# Binder design against a DUF1722 domain-containing protein: candidate history

The target is a DUF1722 domain-containing protein from Bacillales; the sequence used may be one domain of it.

Target sequence: MRAQLEKRWREEKYAVLFYSQRHYQAIRTYLKNPQANETKLNAIIEEAKQQPLTQGSMQNACAHMWGYFKKYATASESARYKELLLQLTGDAEEMRCFLAQLADKYSVTYLQNSTILQQKSFGKIVDKGYNKNEYD

Starting binder sequence: MDYEEILRLLEKELRGVEREGKMSEQEYFKLQNIIIKLMKMLDSEQAKELWELHQELPDPNDSGEFSEKSVKEMIKIIRKIIKKVREFIRESQ

A model of the two together, with the target as the first chain:
Amino acid sequence: MRAQLEKRWREEKYAVLFYSQRHYQAIRTYLKNPQANETKLNAIIEEAKQQPLTQGSMQNACAHMWGYFKKYATASESARYKELLLQLTGDAEEMRCFLAQLADKYSVTYLQNSTILQQKSFGKIVDKGYNKNEYD
Amino acid sequence: MDYEEILRLLEKELRGVEREGKMSEQEYFKLQNIIIKLMKMLDSEQAKELWELHQELPDPNDSGEFSEKSVKEMIKIIRKIIKKVREFIRESQ
Repeated sequence: MRAQLEKRWREEKYAVLFYSQRHYQAIRTYLKNPQANETKLNAIIEEAKQQPLTQGSMQNACAHMWGYFKKYATASESARYKELLLQLTGDAEEMRCFLAQLADKYSVTYLQNSTILQQKSFGKIVDKGYNKNEYD
Repeated sequence: MDYEEILRLLEKELRGVEREGKMSEQEYFKLQNIIIKLMKMLDSEQAKELWELHQELPDPNDSGEFSEKSVKEMIKIIRKIIKKVREFIRESQ
């Protein structure tokens, strides 16, 4: 039903935007169709995740997620976000880890449920430990 | 390539928003990318000043839309960014 489509989209929208602004817009348009279905939605999502990463798409996804923290973030957290944003490399693992930590710290459920912040590498962040003194 | 060309792109995007009185999510994304590119070209202190203005930009709602009030605020902030970058260019010459 429509609720399942909307839940799936909420969980994946920032991952899709991270990889492909074009697919992000295509899904937004597709979901206006009352005949939209989960099989087609999932196919578009997976196609988006196959796109080569670009600075622009990564920056846009990060900016959207950062918007949830602007009012709460400390000066140190804002400075750290800026540093990471200006130096996005690879699949932005360090930024994604940082945003995941903020989502937990500030209890932003929407972002806690966002799959782009739940990549395999985050399971290892807890096990690796982090040097919290670098950013306090 | 240099500040003037990037700044001209930002001015062009601003004029488009001013003319239409509304902003699409695609225009928002382009503005974000241009402003980040400007910050990368500035020294640490100049980038910090631009960052503070950048943080004042309205965010889209969950549907990727901007109210008329948010569009007006967006225009105001982008004008401040343009003015600040022009000051930086003048100071470095």

Nothing here was measured: the structures are computed models, and each verdict on binding reflects how a structure prediction model scored that variant's interface.

1. The first candidate carried tyrosine in place of Leu57, in a binder loop. Leu57 met the target through its backbone, which hydrogen-bonded to the target's Lys70. The replacement was computed to be unfavorable, and the starting design stayed the best so far. Tyr57 kept the backbone bond, but the binder's neighboring Asp59 no longer packed against Lys70. The bulkier ring may have disturbed that neighbor.

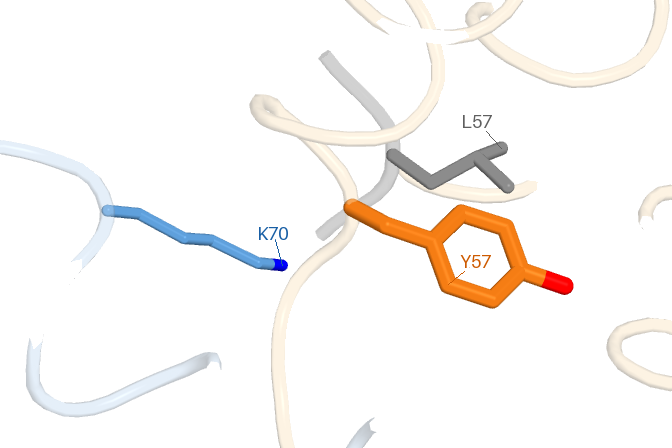
Tyrosine in place of the binder's Leu57 near the target's Lys70, with the old side chain gray, the new one orange and the target blue. Each close-up shows one of several predicted models, with close polar atoms joined by dashes; a bond that most other predictions lack is treated as absent in the text.

2. Four replacements came together: phenylalanine in place of Tyr28, histidine in place of Phe29, asparagine in place of Gln32 (all helix 2) and aspartate in place of Trp51 (helix 3). Phe29 packed on the target's Leu17, Gln21, Tyr24, Asn60 and His64. Trp51 hydrogen-bonded to Ser78 and packed on Tyr81 and Lys82. Gln32 made only slight contact with Asn60 and Ala63, and Tyr28 had no steady contact. The candidate strongly underperformed in silico and was dropped. Its modelled placement was too uncertain to read contacts from. Losing two large aromatic groups at once is a plausible cause, but the four effects cannot be separated.

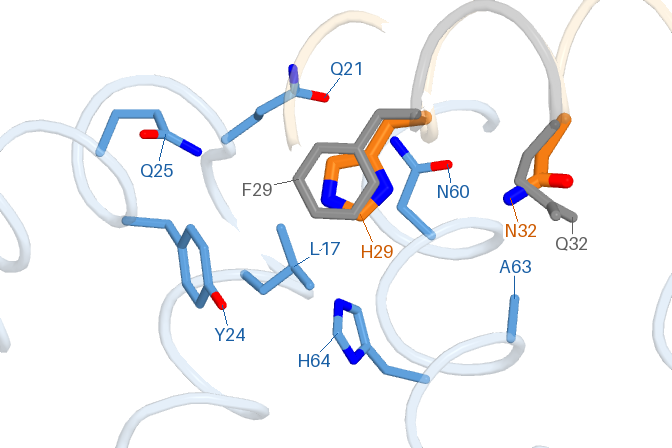
Histidine in place of Phe29 and asparagine in place of Gln32, laid onto the earlier design's pose, with target residues including Gln21, Tyr24, Asn60 and His64.

3. Asparagine in place of Asp59 changed a loop residue that packed on the target's Lys70 and formed a salt bridge with it. This candidate was less likely to bind, by the model, and the starting design was kept. Asn59 still hydrogen-bonded to Lys70, but a neutral side chain cannot form a salt bridge with a positively charged lysine, which probably explains the loss.

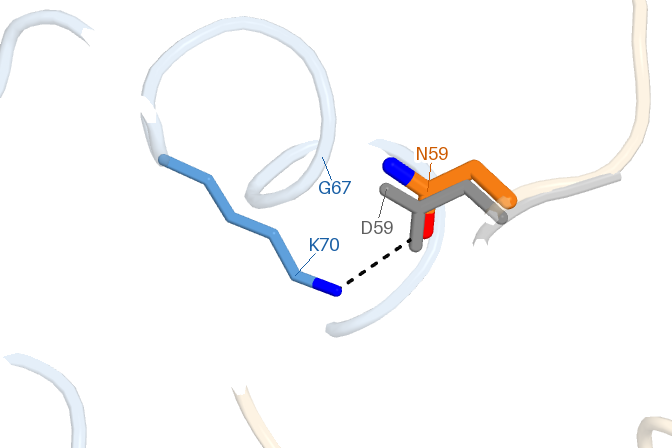
Asparagine in place of the binder's Asp59, with the target's Gly67 and Lys70.

4. Phenylalanine in place of Trp51 went into helix 3, where the tryptophan hydrogen-bonded to the target's Ser78 and packed on Tyr81 and Lys82. By the score the candidate was far superior, and it became the best design so far. Phe51 packed on all three residues without the hydrogen bond. Elsewhere, the binder's Gln32 gained a bond to Asn60, and the backbones of Gln55 and Asp62 gained bonds to Lys70 and Arg28. A smaller, wholly nonpolar ring may simply fit this patch better.

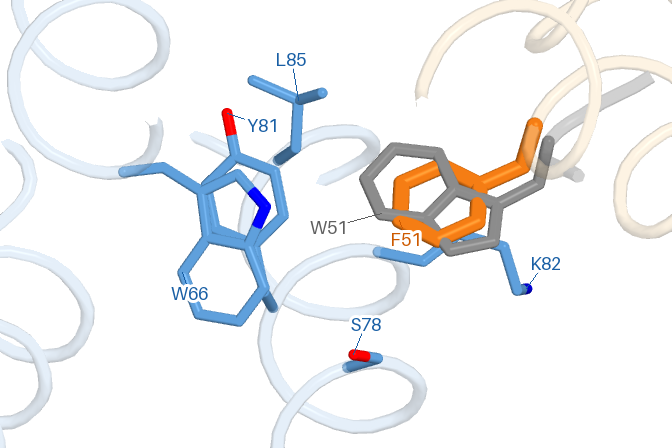
Phenylalanine in place of the binder's Trp51, with the target's Ser78, Tyr81, Lys82 and nearby residues.

5. Tyrosine in place of Phe29 was paired with glutamate in place of Asp62. Phe29 now packed on the target's Leu17, Gln21, Tyr24 and Asn60, while Asp62, in a loop, used its backbone to bond to Lys13 and Arg28. The pair was computed to be highly unfavorable and was not kept. Tyr29 gained a hydrogen bond to His64, but its packing on Tyr24 was gone, and so were the binder's Asn33 bonds to Gln59 and the backbone of Gly56. The added hydroxyl perhaps sat poorly in a largely packed site, though this candidate alone does not say which replacement did the harm.

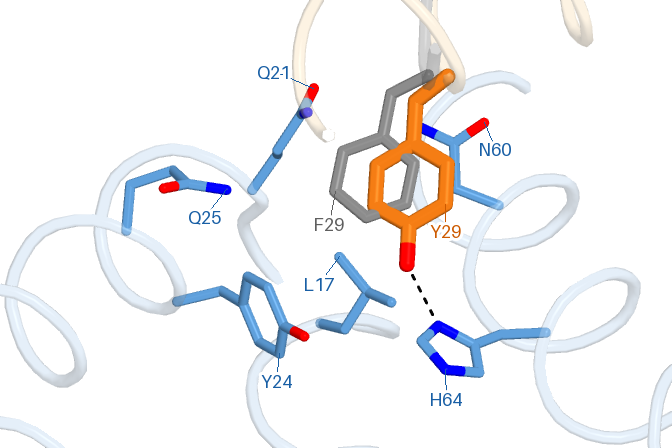
Tyrosine in place of the binder's Phe29, with the target's Leu17, Gln21, Asn60, His64 and neighbors.

6. Next came leucine in place of Phe29, along with glutamate in place of Lys40, a helix 2 residue that packed on the target's Leu86. The candidate fell far short of the best design so far in silico, and was discarded. With no dependable placement, its new contacts are unknown. Leucine is greasy but lacks an aromatic ring, and glutamate reverses a charge; either could matter.

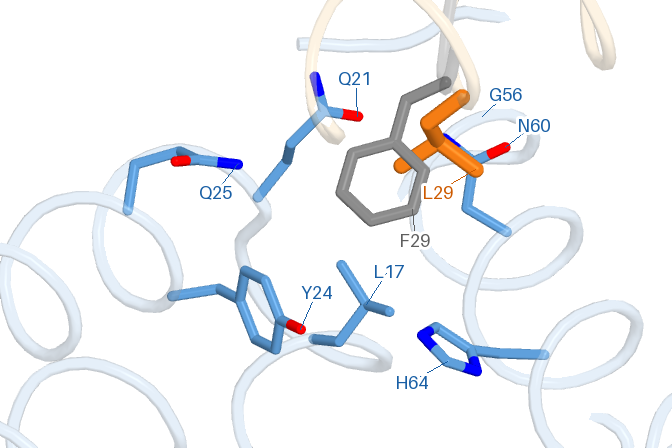
Leucine in place of the binder's Phe29, laid onto the earlier design's pose, with the target's Leu17, Gln21, Tyr24, Asn60 and neighbors.

7. Lysine in place of Phe29 was combined with lysine in place of Arg79, a helix 4 residue without steady target contact. The model rated this candidate much less likely to bind, so the best design so far held. Its placement was again unreliable. Exchanging a packed aromatic ring for a charged chain is the likelier cause, since Arg79 was not at the interface and kept its charge.

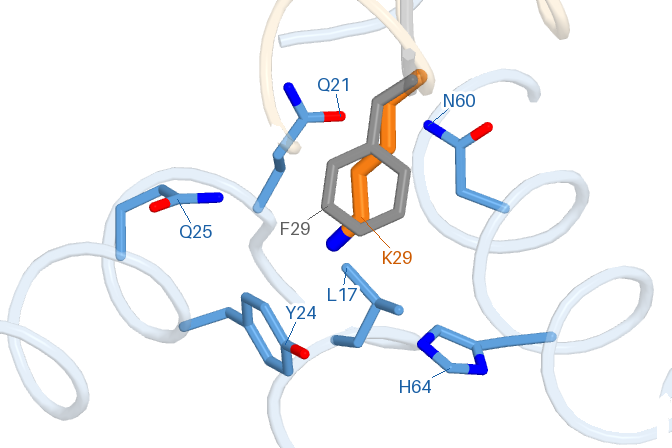
Lysine in place of the binder's Phe29, laid onto the earlier design's pose, with the target's Leu17, Gln21, Tyr24, Asn60 and neighbors.

8. Two contact residues changed: lysine in place of Ile36, which packed from helix 2 on the target's Gln59 and Leu85, and tyrosine in place of Phe51, which packed on Ser78, Tyr81 and Lys82. The candidate was greatly inferior by the score and went no further. No trustworthy arrangement emerged. A charge placed against Leu85 is one possible reason, but the tyrosine cannot be cleared.

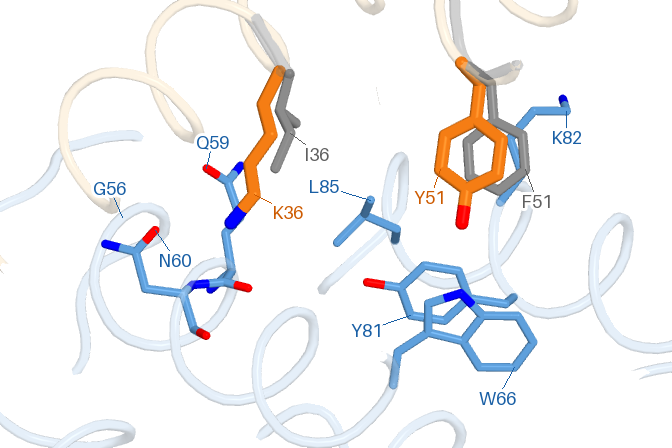
Lysine in place of Ile36 and tyrosine in place of Phe51, laid onto the earlier design's pose, with the target's Gln59, Tyr81, Lys82, Leu85 and neighbors.

9. This candidate had threonine in place of Gln32, tryptophan in place of Gln55, tyrosine in place of Asp59 and glutamine in place of Ser63. Gln32 hydrogen-bonded to the target's Asn60. Gln55, in helix 3, bonded to Trp66 and, through its backbone, to Lys70. Asp59 held its salt bridge with Lys70, and Ser63, in the loop, only grazed Arg28. Together the replacements were computed to be very unfavorable, and none was carried forward. The model could not settle the complex. Removing the negative charge facing Lys70 probably contributed, among other possible causes.

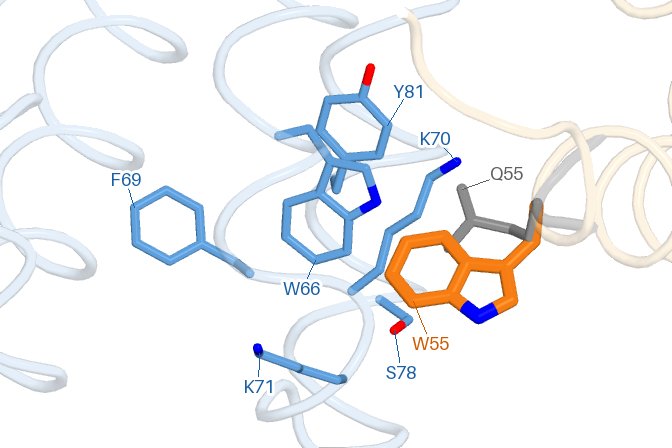
Tryptophan in place of the binder's Gln55, laid onto the earlier design's pose, with the target's Trp66, Lys70, Ser78, Tyr81 and neighbors.

10. Helix 2 took four replacements: alanine in place of Glu25, alanine in place of Lys30, tyrosine in place of Ile36 and arginine in place of Lys40. Glu25 hydrogen-bonded to and packed on the target's Tyr24 and formed a salt bridge with Arg28. Ile36 packed on Gln59 and Leu85, Lys40 on Leu86, and Lys30 touched nothing steadily. The candidate trailed badly by the score and was rejected, with no reliable pose to examine. Alanine cannot pair with Arg28, a likely part of the loss.

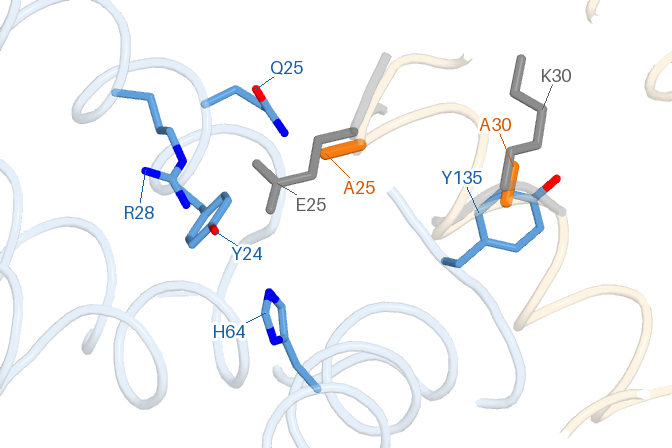
Alanine in place of Glu25 and of Lys30, laid onto the earlier design's pose, with the target's Tyr24, Arg28, His64 and neighbors.

11. Another helix 2 set put glutamine in place of Glu25, serine in place of Asn33, threonine in place of Ile36 and leucine in place of Lys40. Asn33 packed on the target's Gly56 and hydrogen-bonded to its backbone, as well as to Gln59 and Asn60; the other three made the contacts just described. In silico this candidate, too, underperformed heavily, leaving the best design so far unchanged. The predicted pose was not firm enough to interpret. Glutamine lacks the charge to pair with Arg28, but blame cannot be divided among the four.

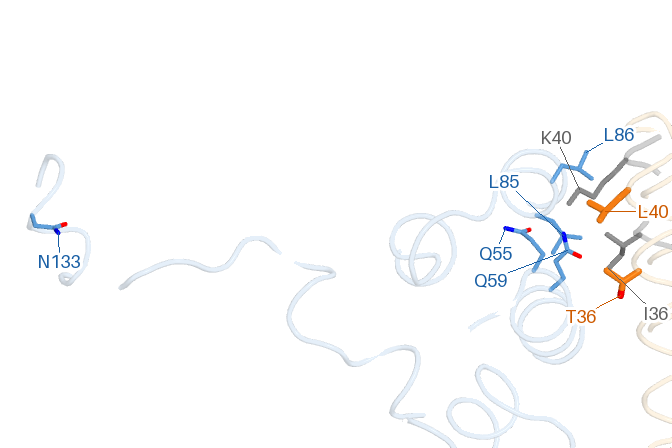
Leucine in place of Lys40 and threonine in place of Ile36, with the target's Gln59, Leu85, Leu86 and neighbors.

12. Aspartate in place of Glu25 arrived with serine in place of Gly16 (helix 1), glutamate in place of Ser44 (helix 3) and alanine in place of Val85 (helix 4), the last three positions having no steady target contact. By the score the candidate was level with the best design so far, which was retained. Asp25 kept the salt bridge with the target's Arg28 and packed on Gln25, but lost its contacts with Tyr24. Glu44 formed a salt bridge with Lys82, while the binder's Gln32 lost its bond to Asn60. Such gains and losses may have canceled out.

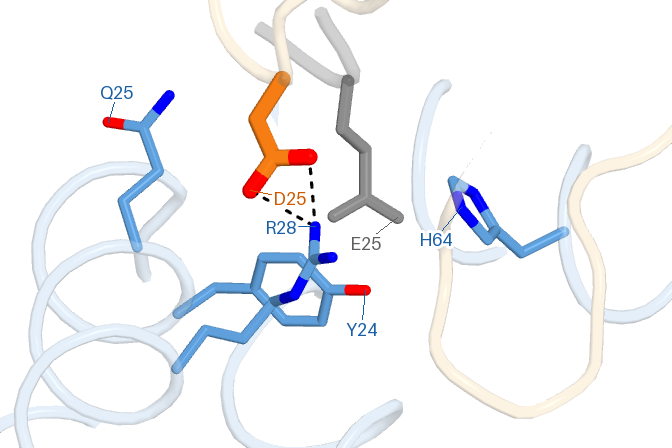
Aspartate in place of the binder's Glu25, with the target's Tyr24, Gln25, Arg28 and His64.

13. Isoleucine in place of Phe29 was joined by serine in place of Asn33, affecting both the ring packed on the target's Leu17, Gln21, Tyr24 and Asn60 and the side chain bonded to Gly56, Gln59 and Asn60. The model considered the pair far less likely to bind, and it was dropped. Ile29 packed on Gln21, Gly56 and Asn60, Ser33 barely reached Gln59, and the binder's Glu25 lost its salt bridge with Arg28. Both new side chains are smaller, which likely left contacts unfilled.

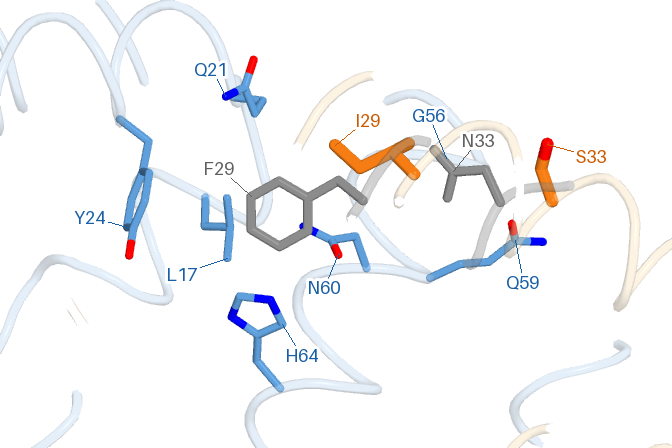
Isoleucine in place of Phe29 and serine in place of Asn33, with the target's Gln21, Gly56, Gln59, Asn60 and neighbors.

14. Threonine in place of Phe29 came with glutamine in place of Ser63, the loop residue lightly touching the target's Arg28. This was computed to be strongly unfavorable, so neither replacement was kept. Thr29 packed on and hydrogen-bonded to Gln21 and Asn60, and the backbone of Gln63 bonded to Arg28, yet Asn33 lost its bonds to Gln59 and the Gly56 backbone. A small polar side chain probably could not replace the ring's packing.

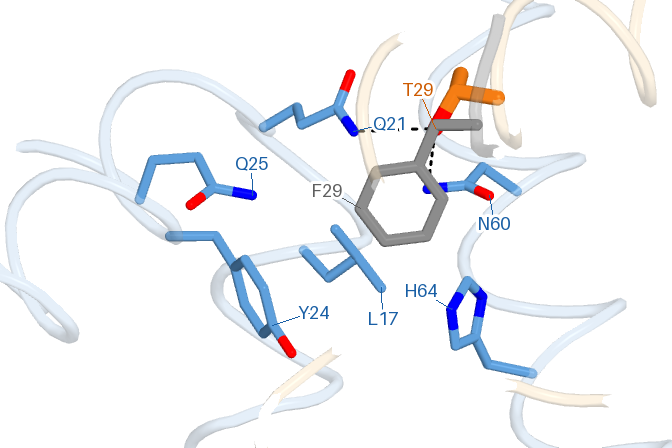
Threonine in place of the binder's Phe29, with the target's Gln21, Asn60 and neighbors.

15. Arginine in place of Pro60 was a lone replacement, at a loop position that just brushed the target's His64. The candidate proved far inferior by the score, and the proline stayed. Arg60 actually packed on His64 and hydrogen-bonded to it, so the contacts do not explain the drop.

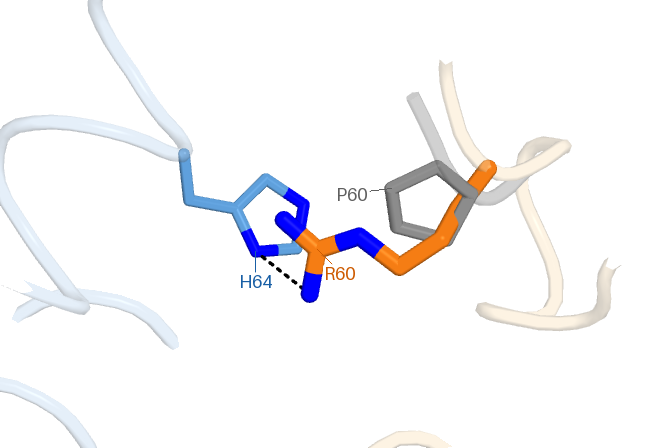
Arginine in place of the binder's Pro60, with the target's His64.

16. Aspartate in place of Gln32 was tried with methionine in place of Lys40. Gln32 hydrogen-bonded to the target's Asn60, and Lys40 packed on Leu86. The combination markedly underperformed in silico and was abandoned. Asp32 preserved the bond to Asn60, Met40 made only faint contact with Gln59 and Leu86, and the binder's Asp62 backbone lost its bond to Arg28. These changes look small beside the predicted loss, whose cause remains unclear.

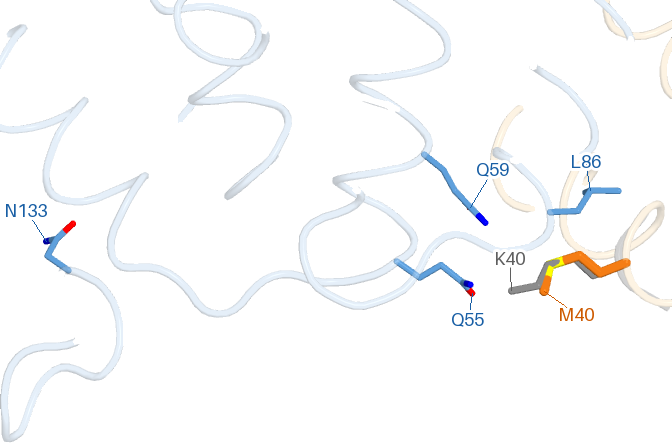
Methionine in place of the binder's Lys40, with the target's Gln59, Leu86 and neighbors.

17. Glutamate in place of Asp62 was now tested alone, in the loop whose backbone bonded to the target's Lys13 and Arg28. The score barely distinguished it from the best design so far, which remained in place. Glu62 kept the backbone bond to Arg28 but not the one to Lys13. Both side chains carry the same charge, which fits the small effect. The result also suggests that tyrosine at position 29 did most of the damage when the two were paired.

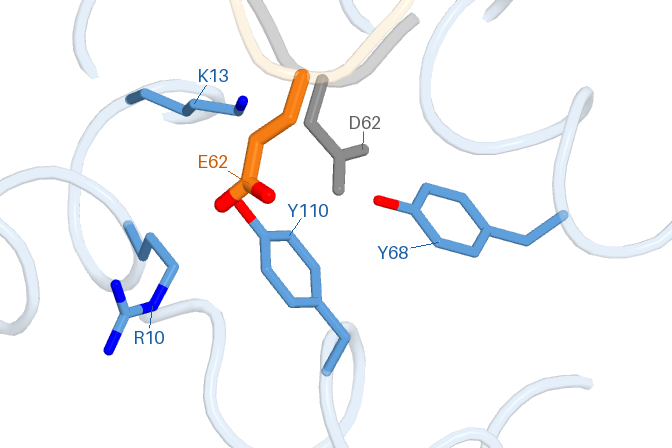
Glutamate in place of the binder's Asp62, with the target's Lys13, Tyr68 and neighbors.

18. Asparagine in place of Gln32 was accompanied by serine in place of Ala47, a helix 3 residue just touching the target's Lys82. The pair was superior by the score and became the best design so far. Asn32 retained the hydrogen bond to Asn60, Ser47 formed a new one to Lys82, and the backbone of the binder's Phe29 bonded to Asn60. Serine's polar group, which alanine lacks, may have helped, though the two replacements were not tested apart.

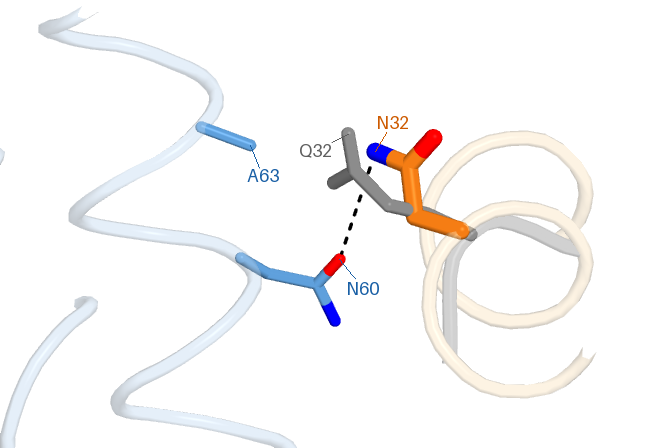
Asparagine in place of the binder's Gln32, with the target's Asn60 and Ala63.

19. The last candidate combined aspartate in place of Glu25, valine in place of Tyr28, asparagine in place of Gln55 and asparagine in place of Ser92. Glu25 and Gln55 held their earlier contacts with Tyr24 and Arg28, and with Trp66 and Lys70; Tyr28 and Ser92 (helix 4) had no steady ones. The candidate outperformed the previous best in silico and replaced it. Asp25 kept the salt bridge with Arg28, Asn55 kept both of its partners, and Val28 lightly touched Asn60 and His64. Phe29 shifted its packing from Leu17 and Tyr24 to Gly56 and Ser57. Shorter side chains with the same charge or polarity seem tolerated here, but the gain cannot be assigned to any one replacement.

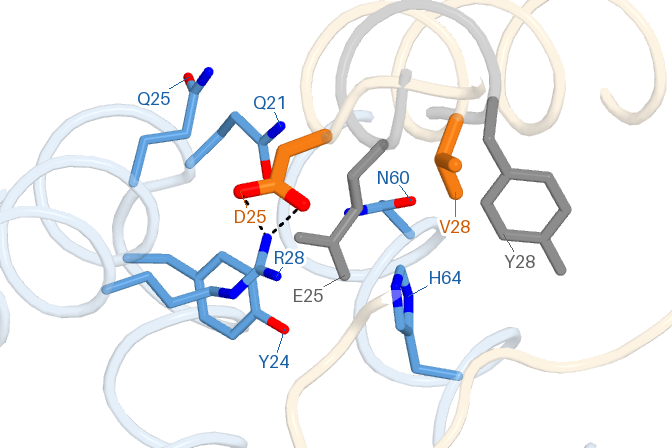
Aspartate in place of Glu25 and valine in place of Tyr28, with the target's Tyr24, Gln25, Arg28, Asn60 and neighbors.

This last candidate is the overall best, computed to be far superior to the starting design.

Final binder sequence: MDYEEILRLLEKELRGVEREGKMSDQEVFKLNNIIIKLMKMLDSEQSKELFELHNELPDPNDSGEFSEKSVKEMIKIIRKIIKKVREFIRENQ

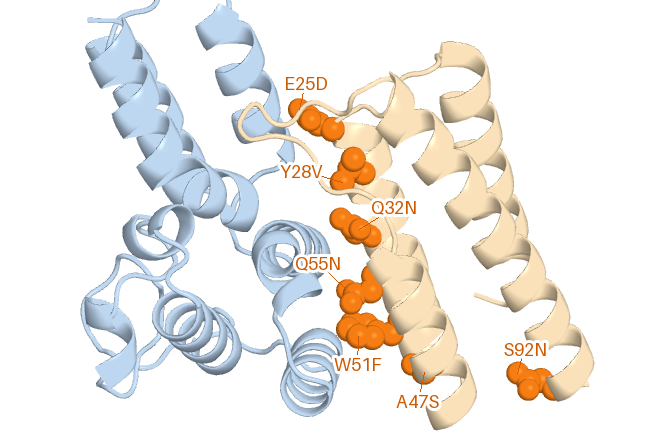
The whole final complex, with the target pale blue, the binder pale orange and the side chains that differ from the start shown as orange spheres.

**What this target wants from a binder**

The predictions favor a helix 2 with phenylalanine at position 29, packed among the target's Gln21, Gly56, Ser57 and Asn60. Histidine, tyrosine, leucine, lysine, isoleucine and threonine all appeared there in candidates that fell far behind, always with other replacements. Keeping Ile36 against Gln59 and Leu85, and Asn33 against Gly56, also looks prudent, though neither was tested alone. Lys40, near Leu86, is equally unresolved.

Position 25 appears to need a negative charge facing Arg28: aspartate served in a level and in a better candidate, while alanine and glutamine appeared only in much weaker ones. Position 32 suits asparagine bonded to Asn60, at least in the later background.

In helix 3, phenylalanine at position 51 has the clearest support, since it was tested alone: an aromatic, nonpolar side chain against Ser78, Tyr81 and Lys82. A small polar residue at 47 and an amide at 55 fit the best design.

In the loop, Asp59 should keep its charge toward Lys70, and Leu57 and Pro60 are best left alone. Position 62 accepts either acid. Above all, the predictions advise against losing the ring at 29 or the charge at 59, and against judging a replacement by its new contacts alone, as arginine at position 60 showed.